User: The target is a cytochrome c from Verrucomicrobiota: MKFHAFICISLGIAASQARAASEGEVLFKQNCSACHALDQQVVGPSLVEIRSIYLGKPDDFLKWCLAPGKKRPGTIDMPSMAHIPEAGLRQIHAYIMATADGVKEKKSASGDPFASSPTQNERPTVQRIFMPNSGPAAIAVALDSMTSLCWDAGSCRLRYAWTGGFIDGWPYWHANGSEQAKIIGTVRYTEEESPFGSMDGAKFKGYELKGGLPKFYYKLGSTMIGESFTALDGGKGFKRHFELSSPPSSGMKLKLSDDPKVSIESDHGRIEGKTLILTAAEAADFTLTIQFQ

My starting minibinder is: GFKVKMFVDNNGEYWFDVQSPSSEGNTDITIVIDLNYNGKEVDKEELREIVKEAVDEFNEIVGEEKFTEEETDEITDMVYEKIIEYKKEQQ

Where does it sit?

Reply: The structures and outcomes here are model predictions, unverified by experiment. The binder's first two strands cover target D112, F114, R128 and P136, with binder K5 bridging to D112 and D17 to R128. Its third strand pairs with the target strand around K205, and its helix lies against target Y217 and M224.

User: How does K5Y/D9F/D17Q alter the interaction?

Reply: The predicted interaction is greatly diminished. Neutral Y5 and Q17 cannot keep the salt bridges to target D112 and R128, which probably explains why the binder shifts. F9 finds no lasting partner.

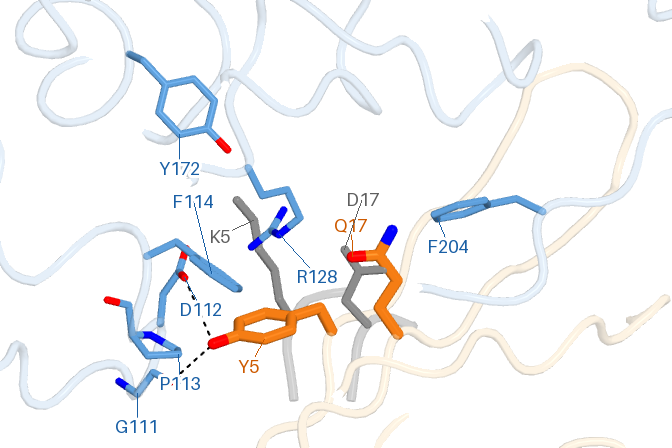
K5Y/D17Q near target D112, F114 and R128, with old side chains gray, new ones orange and target residues blue. The close-ups each come from a single predicted structure, whose polar contacts are dashed; only those that persist from model to model count as bonds in the text.

User: Is the binder worse after K3H/K5N/N26D/D28E?

Reply: Yes, it is predicted to bind far worse than the start. H3 loses target F114, and N5 leaves D112, R128 and Y172 for target C8 as the binder docks differently. E28 pairs with target L209 instead of Y207, while D26 loses its backbone bond.

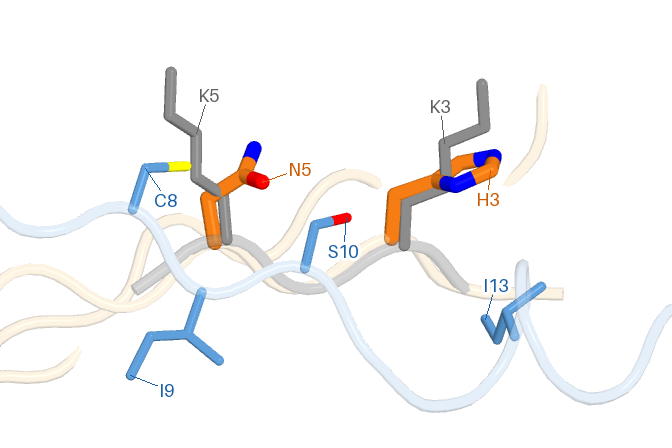
K5N/K3H near target C8 and I9, with the old binder overlaid.

User: How does N10Y/E24D/I31V/I61M alter recognition?

Reply: Predicted recognition improves, making this the best design so far. In a binder loop, N10 only grazes target P136, whereas Y10 rests against F130, G135 and P136. On the helix, M61 adds target Y218, and E60 now meets target M224. D24 and V31 make little or no contact. Fuller nonpolar packing may explain the gain, though no mutation is tested alone. All four carry forward.

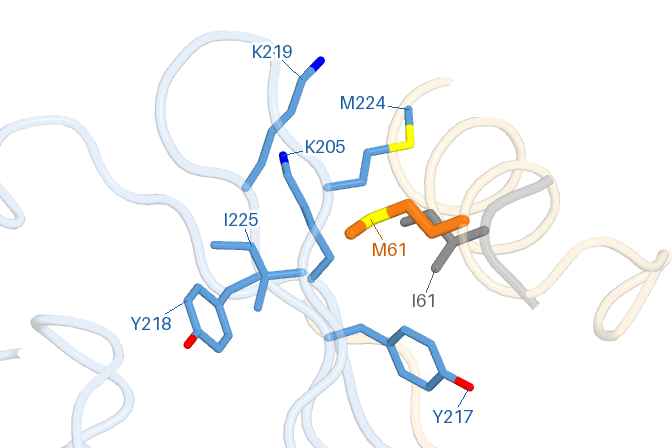
I61M beside target Y217, Y218 and M224.

User: What does K3H/K5N/Y10D/F16N do to the interaction?

Reply: It is greatly diminished in the model. The binder shifts, with H3 losing target F114, N5 losing lysine's polar bonds, and D10 leaving the patch around target P136. Binder position 16 has no stable target contact either way, so any effect there may involve folding.

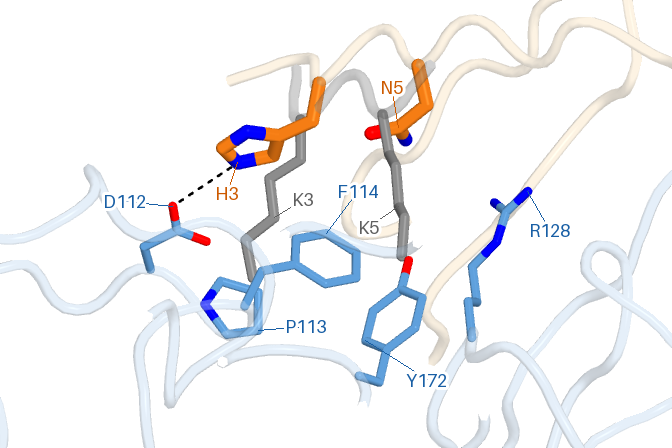
K5N/K3H near target D112, F114 and R128.

User: Is Y10N/N26D/I29M worse than the best design so far?

Reply: Yes, its expected binding is far worse. Removing the binder's Y10 ring uncovers target F130, G135 and P136, a plausible cause, and binder F7 also loses P136. D26 keeps one of two hydrogen bonds to target G211, and position 29 remains peripheral.

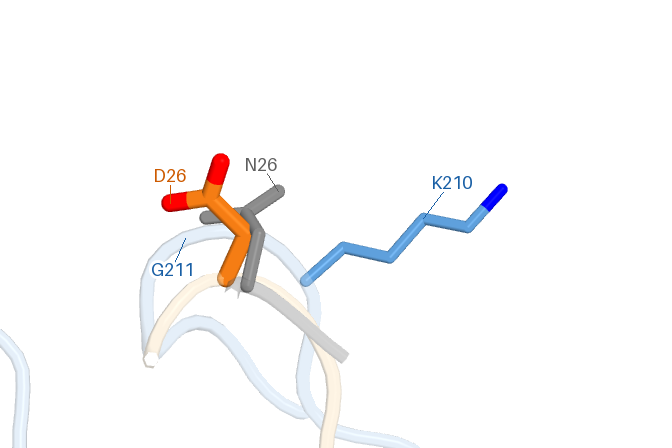
N26D beside target K210 and G211.

User: How does F7G/D9L/T27Y change recognition?

Reply: Modelled recognition worsens sharply. Glycine has no side chain to replace the first-strand ring lying on target R128, P136 and A137. Y27 loses target E208, L9 holds nothing, and the binder shifts.

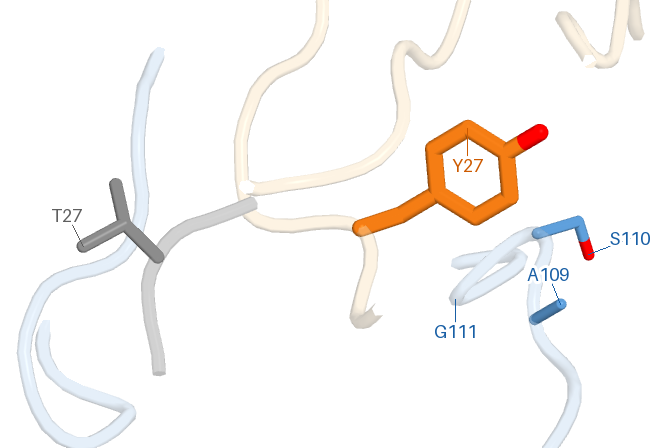
T27Y near target A109, S110 and G111, with the old binder overlaid.

User: How does K5D/D28K/V32T/E60N affect the interaction?

Reply: The computed interaction is diminished. Short, acidic D5 keeps none of lysine's contacts. K28 and T32 retain their backbone bonds to the target strand but pack less against it, and N60 only brushes target M224.

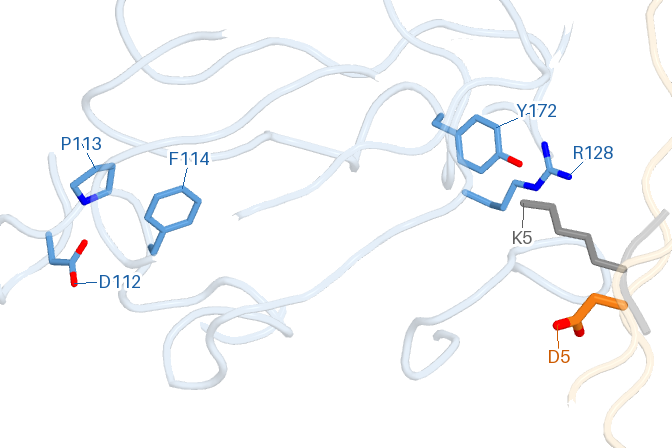
K5D near target D112, R128 and Y172.

User: Does D9V/T27V/M61F make a worse binder?

Reply: Yes, this mutant is predicted to bind far worse. Contacts at the mutated positions hardly change and do not explain it: F61 meets the same target residues as methionine. Elsewhere, binder K5 loses its hydrogen bonds to target R128 and Y172, and F7 loses target P136.

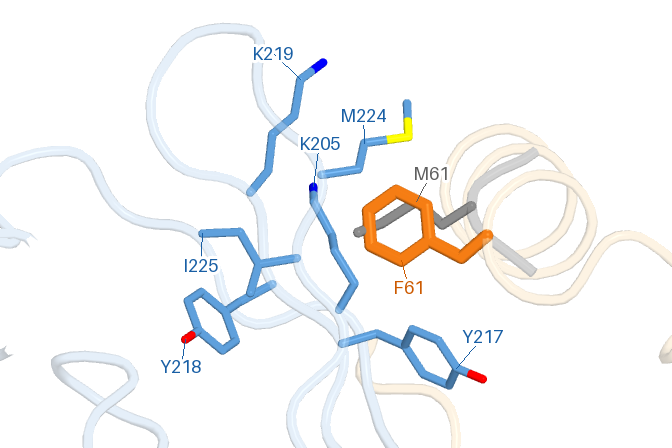
M61F beside target K205, Y217 and M224.

User: What happens to recognition with Y10H/Q19F/M61Q?

Reply: Predicted recognition worsens greatly. The model cannot place this mutant reliably, so its contacts are unknown. The replaced side chains cover target P136, F114 and M224, respectively, and the more polar H10 and Q61 may suit their patches poorly.

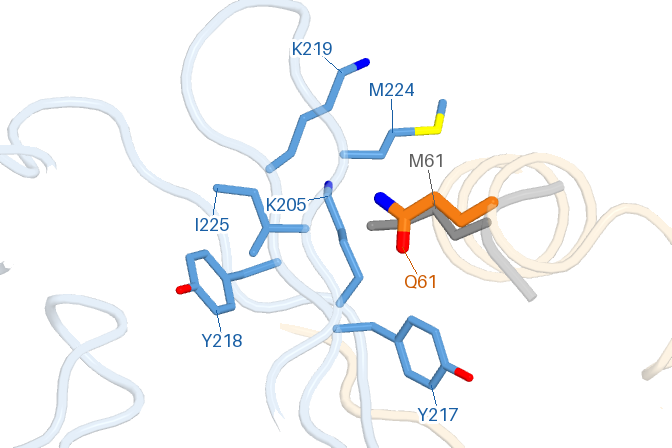
M61Q overlaid on the earlier pose, near target Y217 and M224.

User: How does K5F/E57F/F58Y/E60D alter the interaction?

Reply: It is expected to be greatly diminished, and no dependable docking arrangement emerges. Phenylalanine cannot form the salt bridges from binder K5 to target D112, or from binder E57 to target K205 and K219, so lost charge pairing is a possible cause.

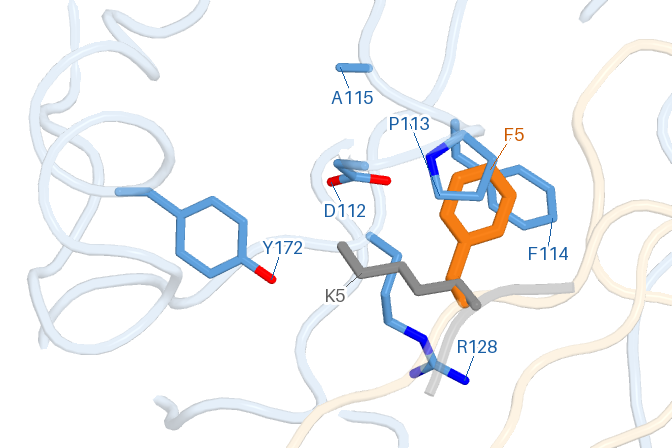
K5F overlaid on the earlier pose, near target D112, F114 and R128.

User: Is the binder worse after T27V/D28I/I29M?

Reply: No, it is predicted to bind better. On the third strand, position 28 moves its backbone bond and packing from target L209 to Y207, and binder N26 settles on L209, both as in the starting design. V27 loosens against target E208, M29 makes only glancing contact, and binder F58 loses target Y217. Isoleucine favors strands and may suit the Y207 ring better than aspartate, but its effect is not isolated. All three mutations join the best design so far.

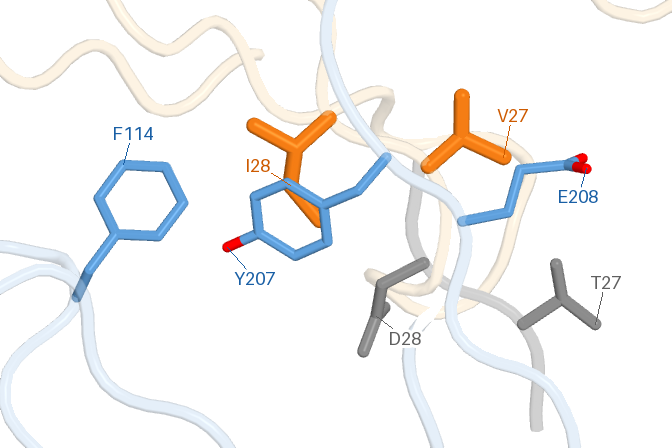
D28I/T27V near target Y207 and E208, with the old binder overlaid.

User: How does F7W/F58H/E60M alter recognition?

Reply: Computed recognition worsens greatly, and the binder sits differently. W7 merely skims target R128, perhaps being too bulky for phenylalanine's place. On the helix, H58 trades target K205 for Y207 and Y217, and M60 loses target M224.

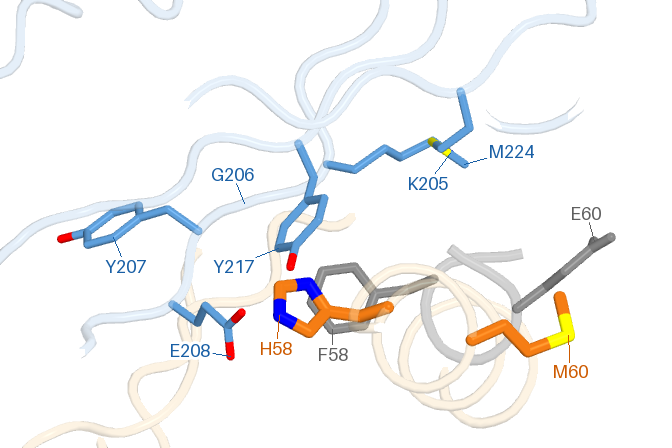
F58H/E60M near target G206, Y217 and M224.

User: What does K5I/F7Y/E60Y do to the interaction?

Reply: The modelled interaction is much diminished. Y60 still meets target M224, but in a different binder orientation. I5 cannot supply lysine's polar bonds, and Y7 loses target P136 and A137, suggesting that the first strand no longer anchors the binder.

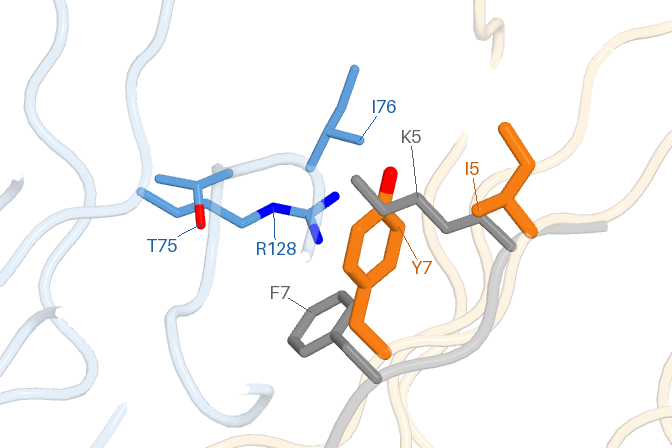
K5I/F7Y near target T75, I76 and R128, with the old binder overlaid.

User: Is K5E/Y10W/M61Y worse than the best design so far?

Reply: Yes, predicted binding is worse. W10 keeps tyrosine's contacts, while Y61 exchanges target Y217 and Y218 for K219. E5 loses all of lysine's partners, and binder K3 and Q19 leave target F114, so losses around that target loop may be responsible.

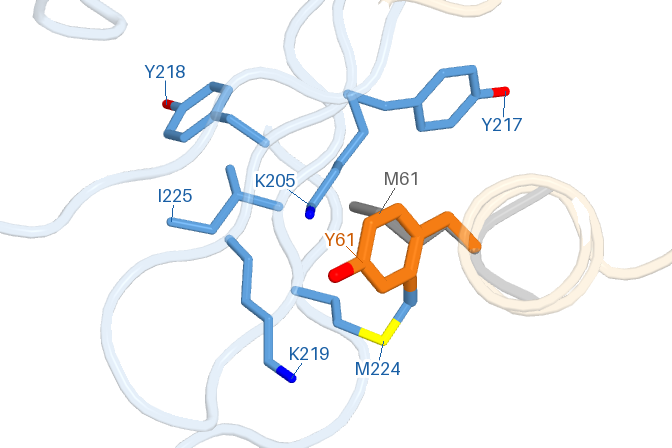
M61Y beside target K205, K219 and M224.

User: How does Y10E/D17L/F58V change recognition?

Reply: Recognition is predicted to worsen greatly. E10 retains only target P136, L17 keeps target F114 but cannot form a salt bridge to R128, and the smaller V58 scarcely reaches target K205. Binder K5 also loses its hydrogen bonds.

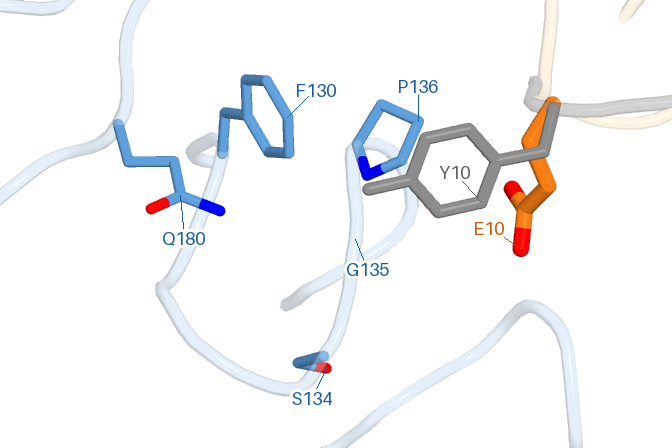
Y10E near target F130, G135 and P136.

User: Which design is best overall?

Reply: The one carrying N10Y/E24D/T27V/D28I/I29M/I31V/I61M, which has a confidently modelled interface and is predicted to bind far better than the start: GFKVKMFVDYNGEYWFDVQSPSSDGNVIMTVVIDLNYNGKEVDKEELREIVKEAVDEFNEMVGEEKFTEEETDEITDMVYEKIIEYKKEQQ

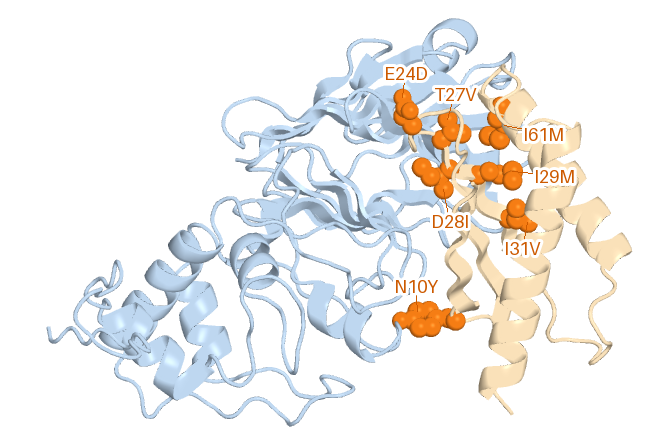
The final complex, with the target pale blue, the binder pale orange and side chains that differ from the start as orange spheres.

User: What does this target want from a binder?

Reply: The predictions favor matched charges: binder K5 for target D112, D17 for target R128, and E57 for target K205 and K219. They also favor binder rings at F7, Y10 and W15 over the surface around target P136 and A137. Along the target's strand edge, they favor backbone pairing through binder I28 and T30, with F58 and a flexible, nonpolar M61 packing from the helix.

Because the mutations come in groups, individual preferences remain inferences. Still, the predictions argue against replacing binder K5, F7 or F58, neutralizing D17, putting small polar or acidic residues at position 10, or swapping M61 for an aromatic or polar side chain.